Client: The target is a peptidase A2 domain-containing protein from the Microgenomates group.

Target sequence: MKLKFPYESKPTLNFGNIPTIKLKIEVETPQGFIPLLFLFDTGADVTSLPISSAGKLGINLDKCPKEPMSGYEGGNVEVYLSKLNVKFNKQTFTIPCVFSPNENVPILLGRAGIITRFNIKLDAKNKEITFEEI

Starting nanobody, numbered sequentially like the target: QVQLVESGGGLVQPGGSLRLSCAASRSMENTLSVGWYRQAPGKERESVASHIYLPNTYYADSVKGRFTISRDNAKNTVYLQMNSLKPEDTAVYYCTTFDWETQERSWGQGTQVTVSS

The two are predicted to dock like this:
């Protein structure tokens, strides 16, 4: 199965429009699947969401394991370990995720649970990214 | 349930080194987080080091630059390299893992590290 997404462009002050890979992916909640906009970040090991999003997703952080990590500005913070049920086009599967106190960054789609499922192609000519099931 | 068995503890002089090992009973393919905690007599259990799939590895301030956590998925083993040991590092050291698919946290039974002259 092959899934294709167009590149989006992000305007910049000094470099014109730069391609950005944002994926609208449905995530299961108690109210059904809702779309979330993920920034696909191959530099991220694991999918990351802000703590404020947990309630909307029906995830009780009090029941999630916590792990310390280095904070965005060098302090120590805690993240919550969880998972998401996602619908990627017509395919439903589970990925690991963390909930982070850093509310000022986009929702990141990381490698865990993703790059082991798909061969991923960046197509500059067609300005799209393709996920092909292995 | 994953069983974790720590080894490598013992008695060591200040300034010495130890390498703790933690063998997991099953594949660590779905292990999102690995970590080491310690508990000294009369004190609360505290996190010493942890590693998630995130780019950063956490170390407690008291051990930064001296301790290194690592994992070998092929051997289903977590390690803690402890250098420049101090008497205040004396504690029982516990290995822990978190499996993101089953949502289970597992703990080892601990290994004693004693740093004394």
């Amino acid at each position: 199965m092959k899934l294709k997404f167009p590149y989006e462009s992000k305007p910049t002050l000094n470099f014109g429009n730069i391609p950005t890979i944002k994926l609208k992916i449905e995530v299961e909640t108690p109210q059904g699947f809702i779309p979330l906009l993920f920034l696909f970040d191959t530099g991220a090991d694991v999918t990351s969401l802000p703590i404020s999003s947990a309630g909307k997703l029906g995830i009780n952080l009090d029941k999630c394991p916590k792990e310390p990590m280095s904070g965005y500005e060098g302090g120590n913070v805690e993240v919550y370990l969880s998972k998401l049920n996602v619908k990627f086009n017509k395919q439903t599967f589970t990925i690991p995720c963390v909930f982070s106190p850093n509310e000022n960054v986009p929702i990141l789609l990381g490698r865990a649970g993703i790059i082991t499922r798909f061969n991923i192609k960046l197509d500059a000519k067609n300005k799209e990214i393709t996920f092909e099931e292995i | 349930q994953v069983q974790l068995v720590e080894s490598g503890g013992g008695l060591v002089q200040p300034g010495g080194s130890l390498r703790l090992s933690c063998a997991a009973s099953r594949s660590m393919e779905n292990t999102l987080s690995v970590g080491w905690y310690r508990q000294a007599p009369g004190k609360e259990r505290e996190s010493v080091a942890s590693h998630i799939y995130l780019p950063n590895t956490y170390y407690a301030d008291s051990v930064k630059g001296r301790f290194t956590i690592s994992r070998d998925n092929a051997k289903n083993t977590v390690y803690l390299q402890m250098n420049s040991l101090k008497p205040e590092d004396t504690a029982v050291y516990y290995c822990t893992t978190f499996d993101w698919e089953t949502q289970e946290r597992s703990w080892g039974q601990g290994t004693q590290v004693t740093v004394s002259s």

Consultant: All structures and binding outcomes here are computed, not measured.

Client: The first step is T57→I in the binder's CDR2, where the threonine only grazes target S70. What happens?

Consultant: The swap is computed to be neutral, so the starting design remains the reference. Isoleucine makes equally marginal contact, probably too little to matter.

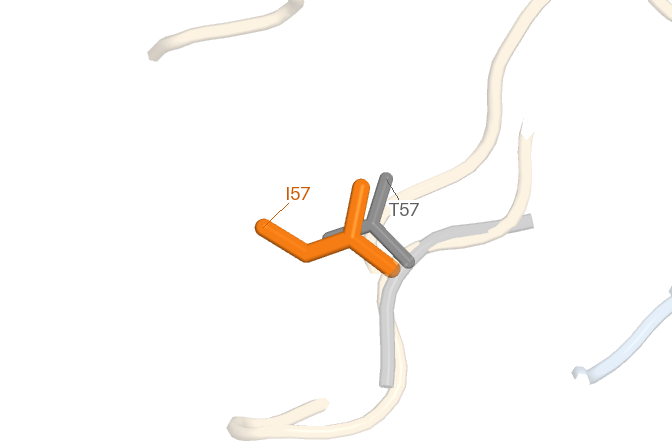
T57→I, with no target residue near enough to draw; close-ups show old side chains in gray, new ones in orange and target residues in blue. Only one of the repeated predictions is pictured each time, with dashes for its possible hydrogen bonds; only those that persist from model to model count as bonds in the text.

Client: What about I52→L + R105→E? I52 skims target E67, V79 and L81, while R105 in CDR3 forms a salt bridge with E67.

Consultant: This pair is expected to hurt and is dropped. L52 rests against target L81 and V98, and E105 against P65, but the salt bridge gives way to two neighboring negative charges. That repulsion is a plausible cause, though the swaps are not separated.

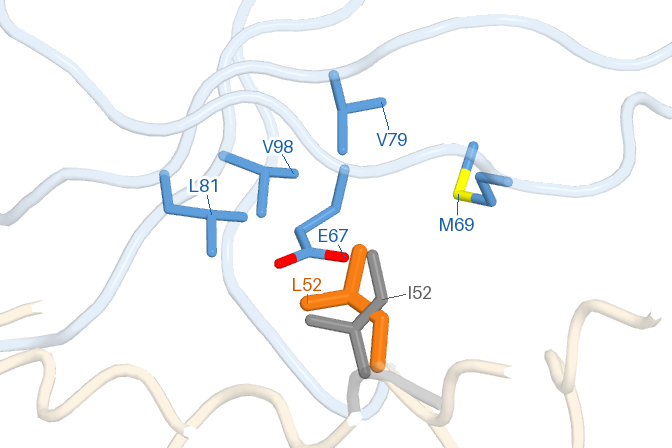
I52→L beside target E67, M69, V79, L81 and V98.

Client: And L54→E, where the leucine brushes target D45?

Consultant: The calculation shows no preference, so leucine stays. E54 makes a backbone hydrogen bond to D45, perhaps offset by bringing two acids together.

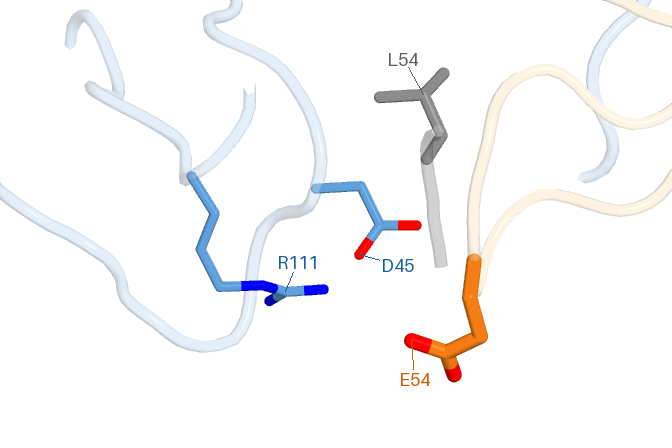
L54→E near target D45 and R111, with the old binder laid onto the new pose.

Client: How does P55→F + Y58→Q + F98→S fare? P55 hardly reaches target D45, Y58 lies against P68 and N76, and F98 against P65 and L81.

Consultant: It is strongly disfavored by the calculation and discarded. No reliable binding arrangement emerges, so there are no new contacts to read. Removing two aromatic rings from the interface may be responsible, but no single swap can be blamed.

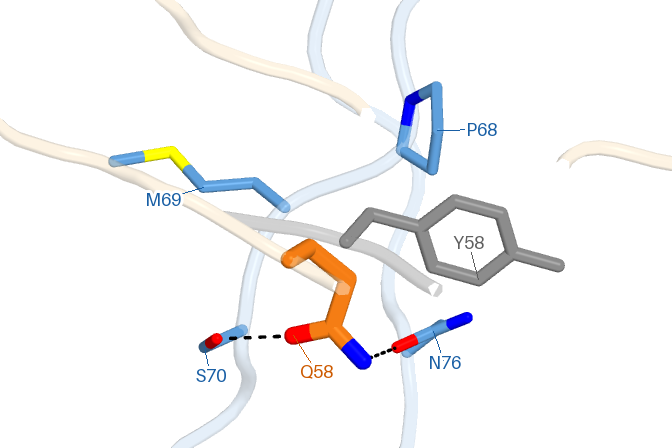
Y58→Q with target P68, M69, S70 and N76.

Client: Consider V34→A + F98→Y. V34 in CDR1 has no consistent target contact, and F98 covers target P65 and L81.

Consultant: Together they are computed to be favorable and become the reference. Y98 keeps the same partners, and A34 still has no lasting contact. The contacts don't explain the gain or say which swap supplies it.

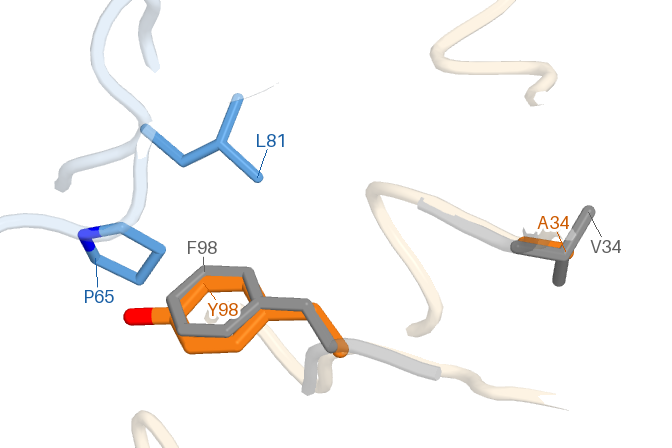
F98→Y and V34→A, with target P65 and L81.

Client: What does P55→R do, given the proline's faint contact with target D45?

Consultant: It is expected to help and is carried forward. R55 leans on D45 and makes a backbone hydrogen bond to it, although binder L32 loses touch with target V46. Proline lacks a backbone NH and restricts the loop, so replacing it probably lets CDR2 engage the aspartate.

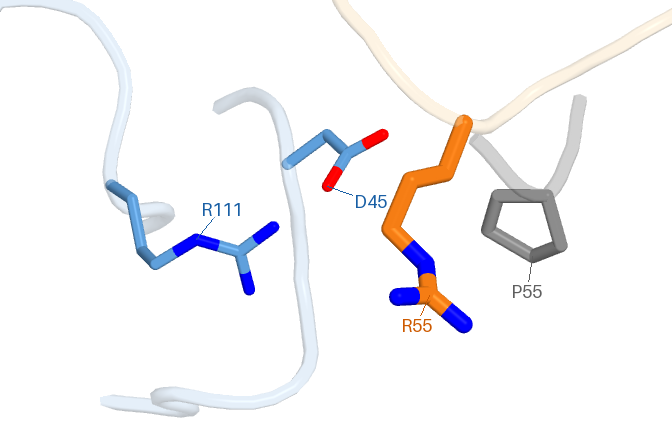
P55→R near target D45 and R111.

Client: Then R55→H, replacing the arginine that sits against target D45 and bonds to it through the backbone?

Consultant: Neither residue is favored over the other, and R55 stays. Histidine keeps both interactions and adds another hydrogen bond to D45. Arginine's full positive charge therefore seems dispensable.

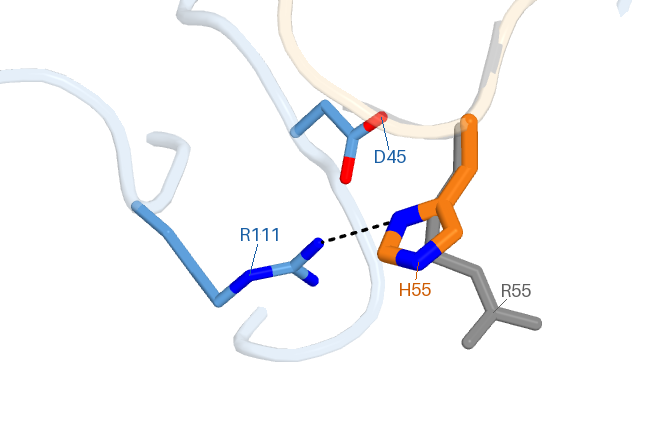
R55→H near target D45 and R111.

Client: How about R55→N + Q103→E? R55 has those D45 contacts, and Q103 in CDR3 touches target K83.

Consultant: The pair is expected neither to help nor to hurt, leaving the reference unchanged. N55 engages D45 as histidine does, again suggesting that the shared backbone bond is what counts. E103 still touches K83, but no salt bridge appears despite their opposite charges.

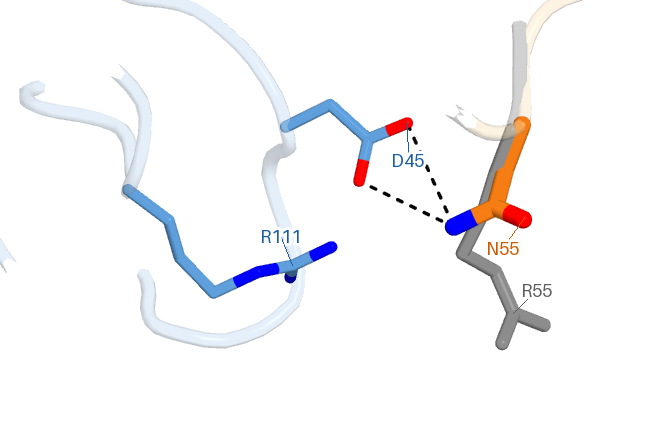
R55→N beside target D45 and R111.

Client: Take L32→F + N56→L. L32 in CDR1 nestles against target L81 and P96, while N56 touches M69 and makes a backbone hydrogen bond to D45.

Consultant: These are computed to be strongly unfavorable, and neither is kept. F32 additionally reaches target V46, C97 and V98, and binder T57 gains a backbone bond with target S70. However, L56 retains only the M69 contact, and binder R55 no longer leans on D45. Crowding at 32 and a looser hold on D45 could both contribute.

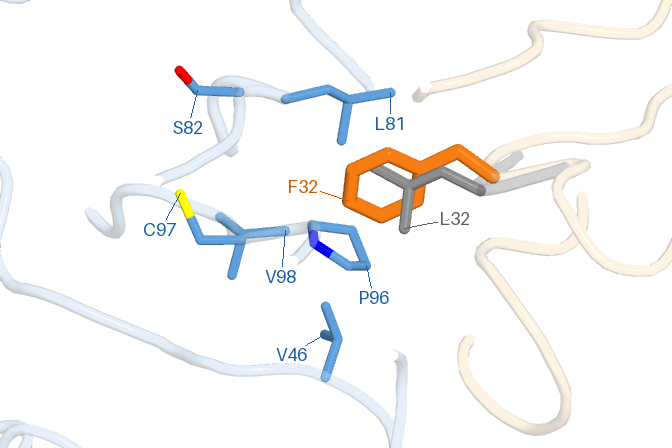
L32→F among target V46, L81, S82, P96, C97 and V98.

Client: And I52→V? In this reference, the isoleucine rests on target M69.

Consultant: The calculation disfavors it, so I52 stays. Valine still meets M69, and both it and binder S33 now lie against target E67. The contacts give no clear reason, though the smaller side chain may fill the space less well.

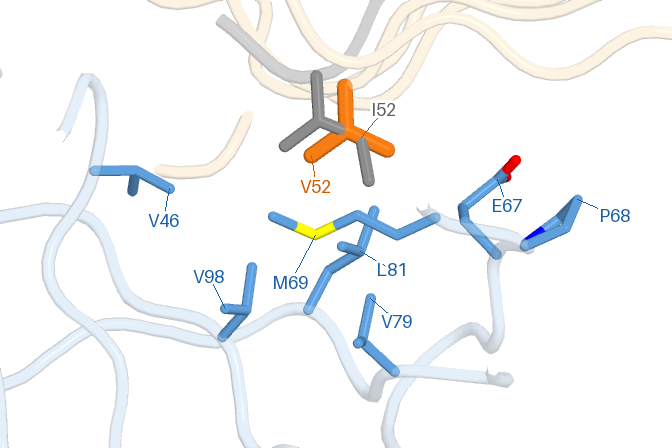
I52→V with nearby target residues including E67, M69, V79 and L81.

Client: What of S33→K + I52→W? S33 in CDR1 hydrogen-bonds to target E67, and I52 touches M69.

Consultant: The net effect is computed to be neutral, and the reference holds. K33 forms a salt bridge with E67, and W52 spans target E67, M69, L81 and V98. Binder L32, Y37 and S47 gain contacts with target V46, E67 and P68, respectively. Meanwhile, L32 loses target L81, R55 eases off D45, and N56 leaves M69, so gains and losses may cancel.

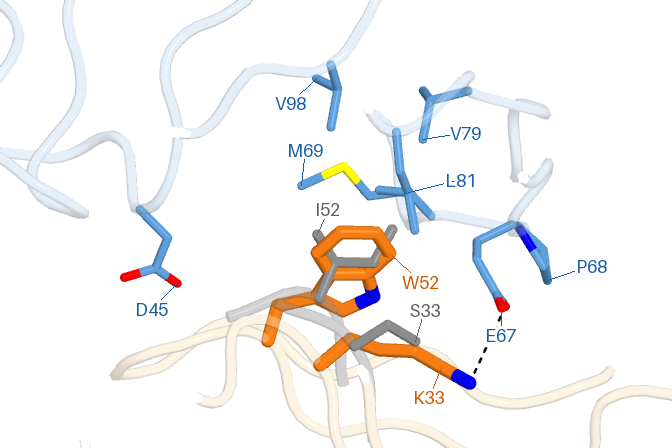
I52→W and S33→K, with target residues including E67, M69, L81 and V98.

Client: What about L32→F alone, where leucine meets target L81 and P96?

Consultant: By itself it is expected to hurt, and L32 stays. The ring again adds target V46, C97 and V98, and binder S33 settles against target E67, but binder Y53 loses its contact with target D45. The extra bulk may nudge neighboring loops out of place.

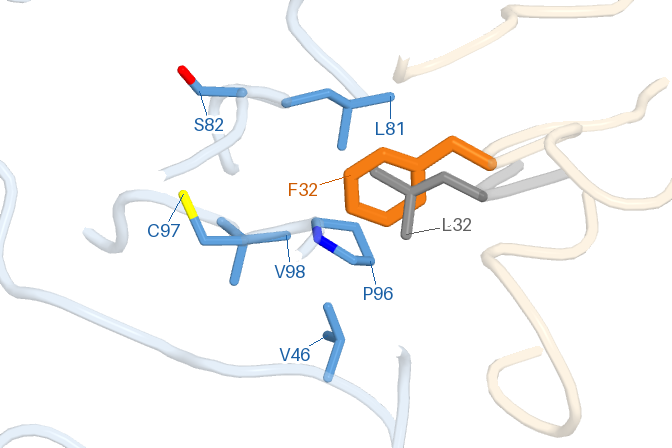
L32→F among target V46, L81, S82, P96, C97 and V98.

Client: And L32→F + Y98→H? Both old residues touch target L81, with L32 also meeting P96 and Y98 meeting P65.

Consultant: The calculation strongly disfavors this pair, so it is dropped. F32 spreads as before, H98 keeps tyrosine's partners, and binder Q103 reaches target S82. The loss exceeds that of L32→F alone, suggesting that the smaller, more polar histidine suits this nonpolar patch poorly, at least alongside F32.

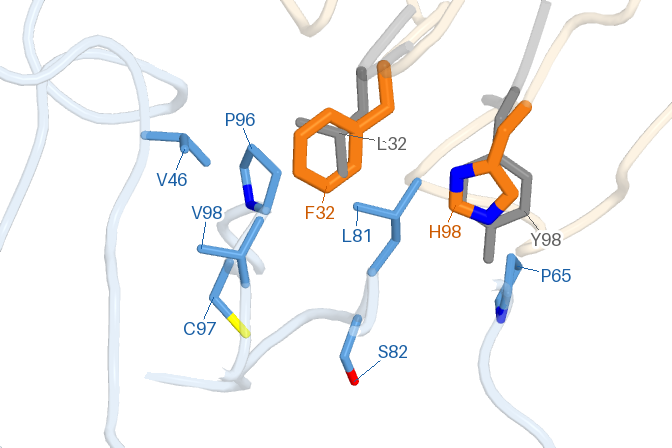
L32→F and Y98→H, with target residues including P65, L81 and P96.

Client: How does S33→Y fare, given serine's hydrogen bond to target E67?

Consultant: It is favored by the calculation and joins the reference. Tyrosine preserves the bond while laying its ring against target E67 and L81. Binder framework residue Y37 also comes to touch and hydrogen-bond to E67. The gain probably comes from enclosing the glutamate while still giving it polar partners.

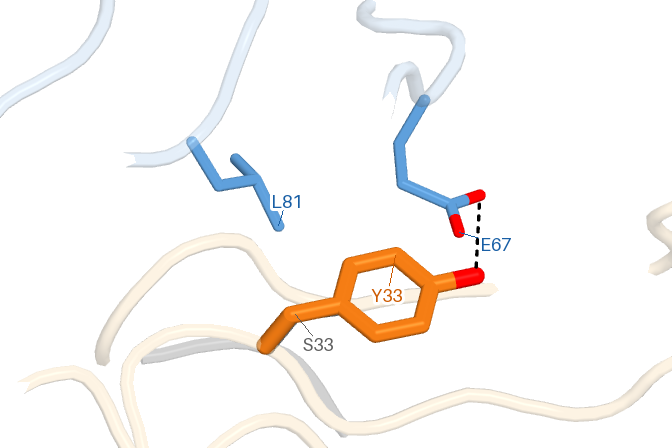
S33→Y against target E67 and L81.

Client: Consider R55→Y + T57→I + W100→Y. R55 engages target D45 but sits near the like-charged R111. T57 has a backbone hydrogen bond to target S70, and W100 in CDR3 covers T94, I95 and P96.

Consultant: The trio is computed to be favorable and becomes the reference. Each new residue keeps its predecessor's contacts, the charge repulsion with R111 disappears, and binder E101 now touches target T94. Charge relief may contribute, but histidine and asparagine at 55 bring no gain, so the credit stays with the group.

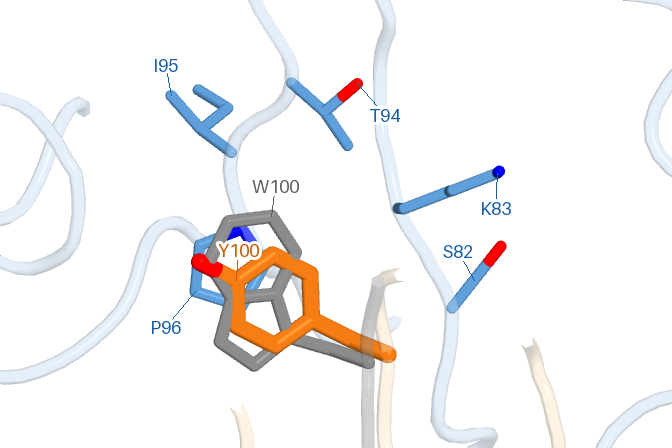
W100→Y with target S82, K83, T94, I95 and P96.

Client: And Y98→W, where tyrosine lies over target P65 and L81?

Consultant: The swap is expected to make little difference, so Y98 stays. Tryptophan keeps both contacts and extends to target S82. Tyrosine apparently covers the patch well enough already.

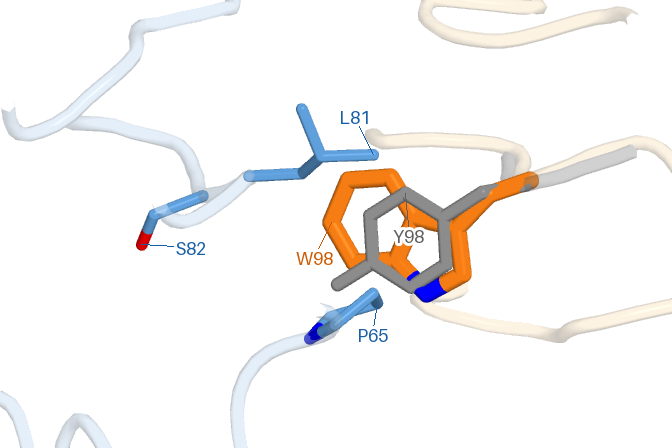
Y98→W beside target P65, L81 and S82.

Client: Which design comes out best, and what does this target want?

Consultant: The best carries S33→Y + V34→A + P55→Y + T57→I + F98→Y + W100→Y. It is strongly favored over the start by the calculation, with a confidently predicted interface.

Its sequence: QVQLVESGGGLVQPGGSLRLSCAASRSMENTLYAGWYRQAPGKERESVASHIYLYNIYYADSVKGRFTISRDNAKNTVYLQMNSLKPEDTAVYYCTTYDYETQERSWGQGTQVTVSS

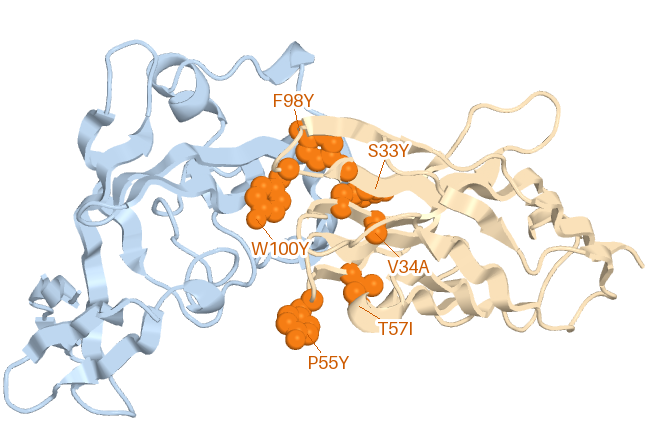
The whole final complex, with the target pale blue, the binder pale orange and side chains that differ from the start as orange spheres.

Consultant: The predictions favor surrounding target E67 with hydrogen-bonding tyrosines at binder 33 and 37 and a salt bridge from R105. The nonpolar surface of target P65, L81 and P96 suits leucine at binder 32 and a large aromatic at 98. Binder Y100 covers target T94 to P96, while E101 and Q103 meet K83.

In CDR2, the predictions favor isoleucine over valine at 52, against target M69, and a residue at 55 that permits a backbone bond to target D45, with some freedom of side chain. The best design also keeps binder Y53 against target D45 and A112, N56 by M69 and S70, and Y58 against P68 and N76.

They argue against phenylalanine at binder 32 and proline at 55. Less certainly, since these swaps come in combinations, they discourage an acid at 105, leucine at 56, and smaller polar residues at 58 or 98. Extra contacts alone do not ensure better predicted binding.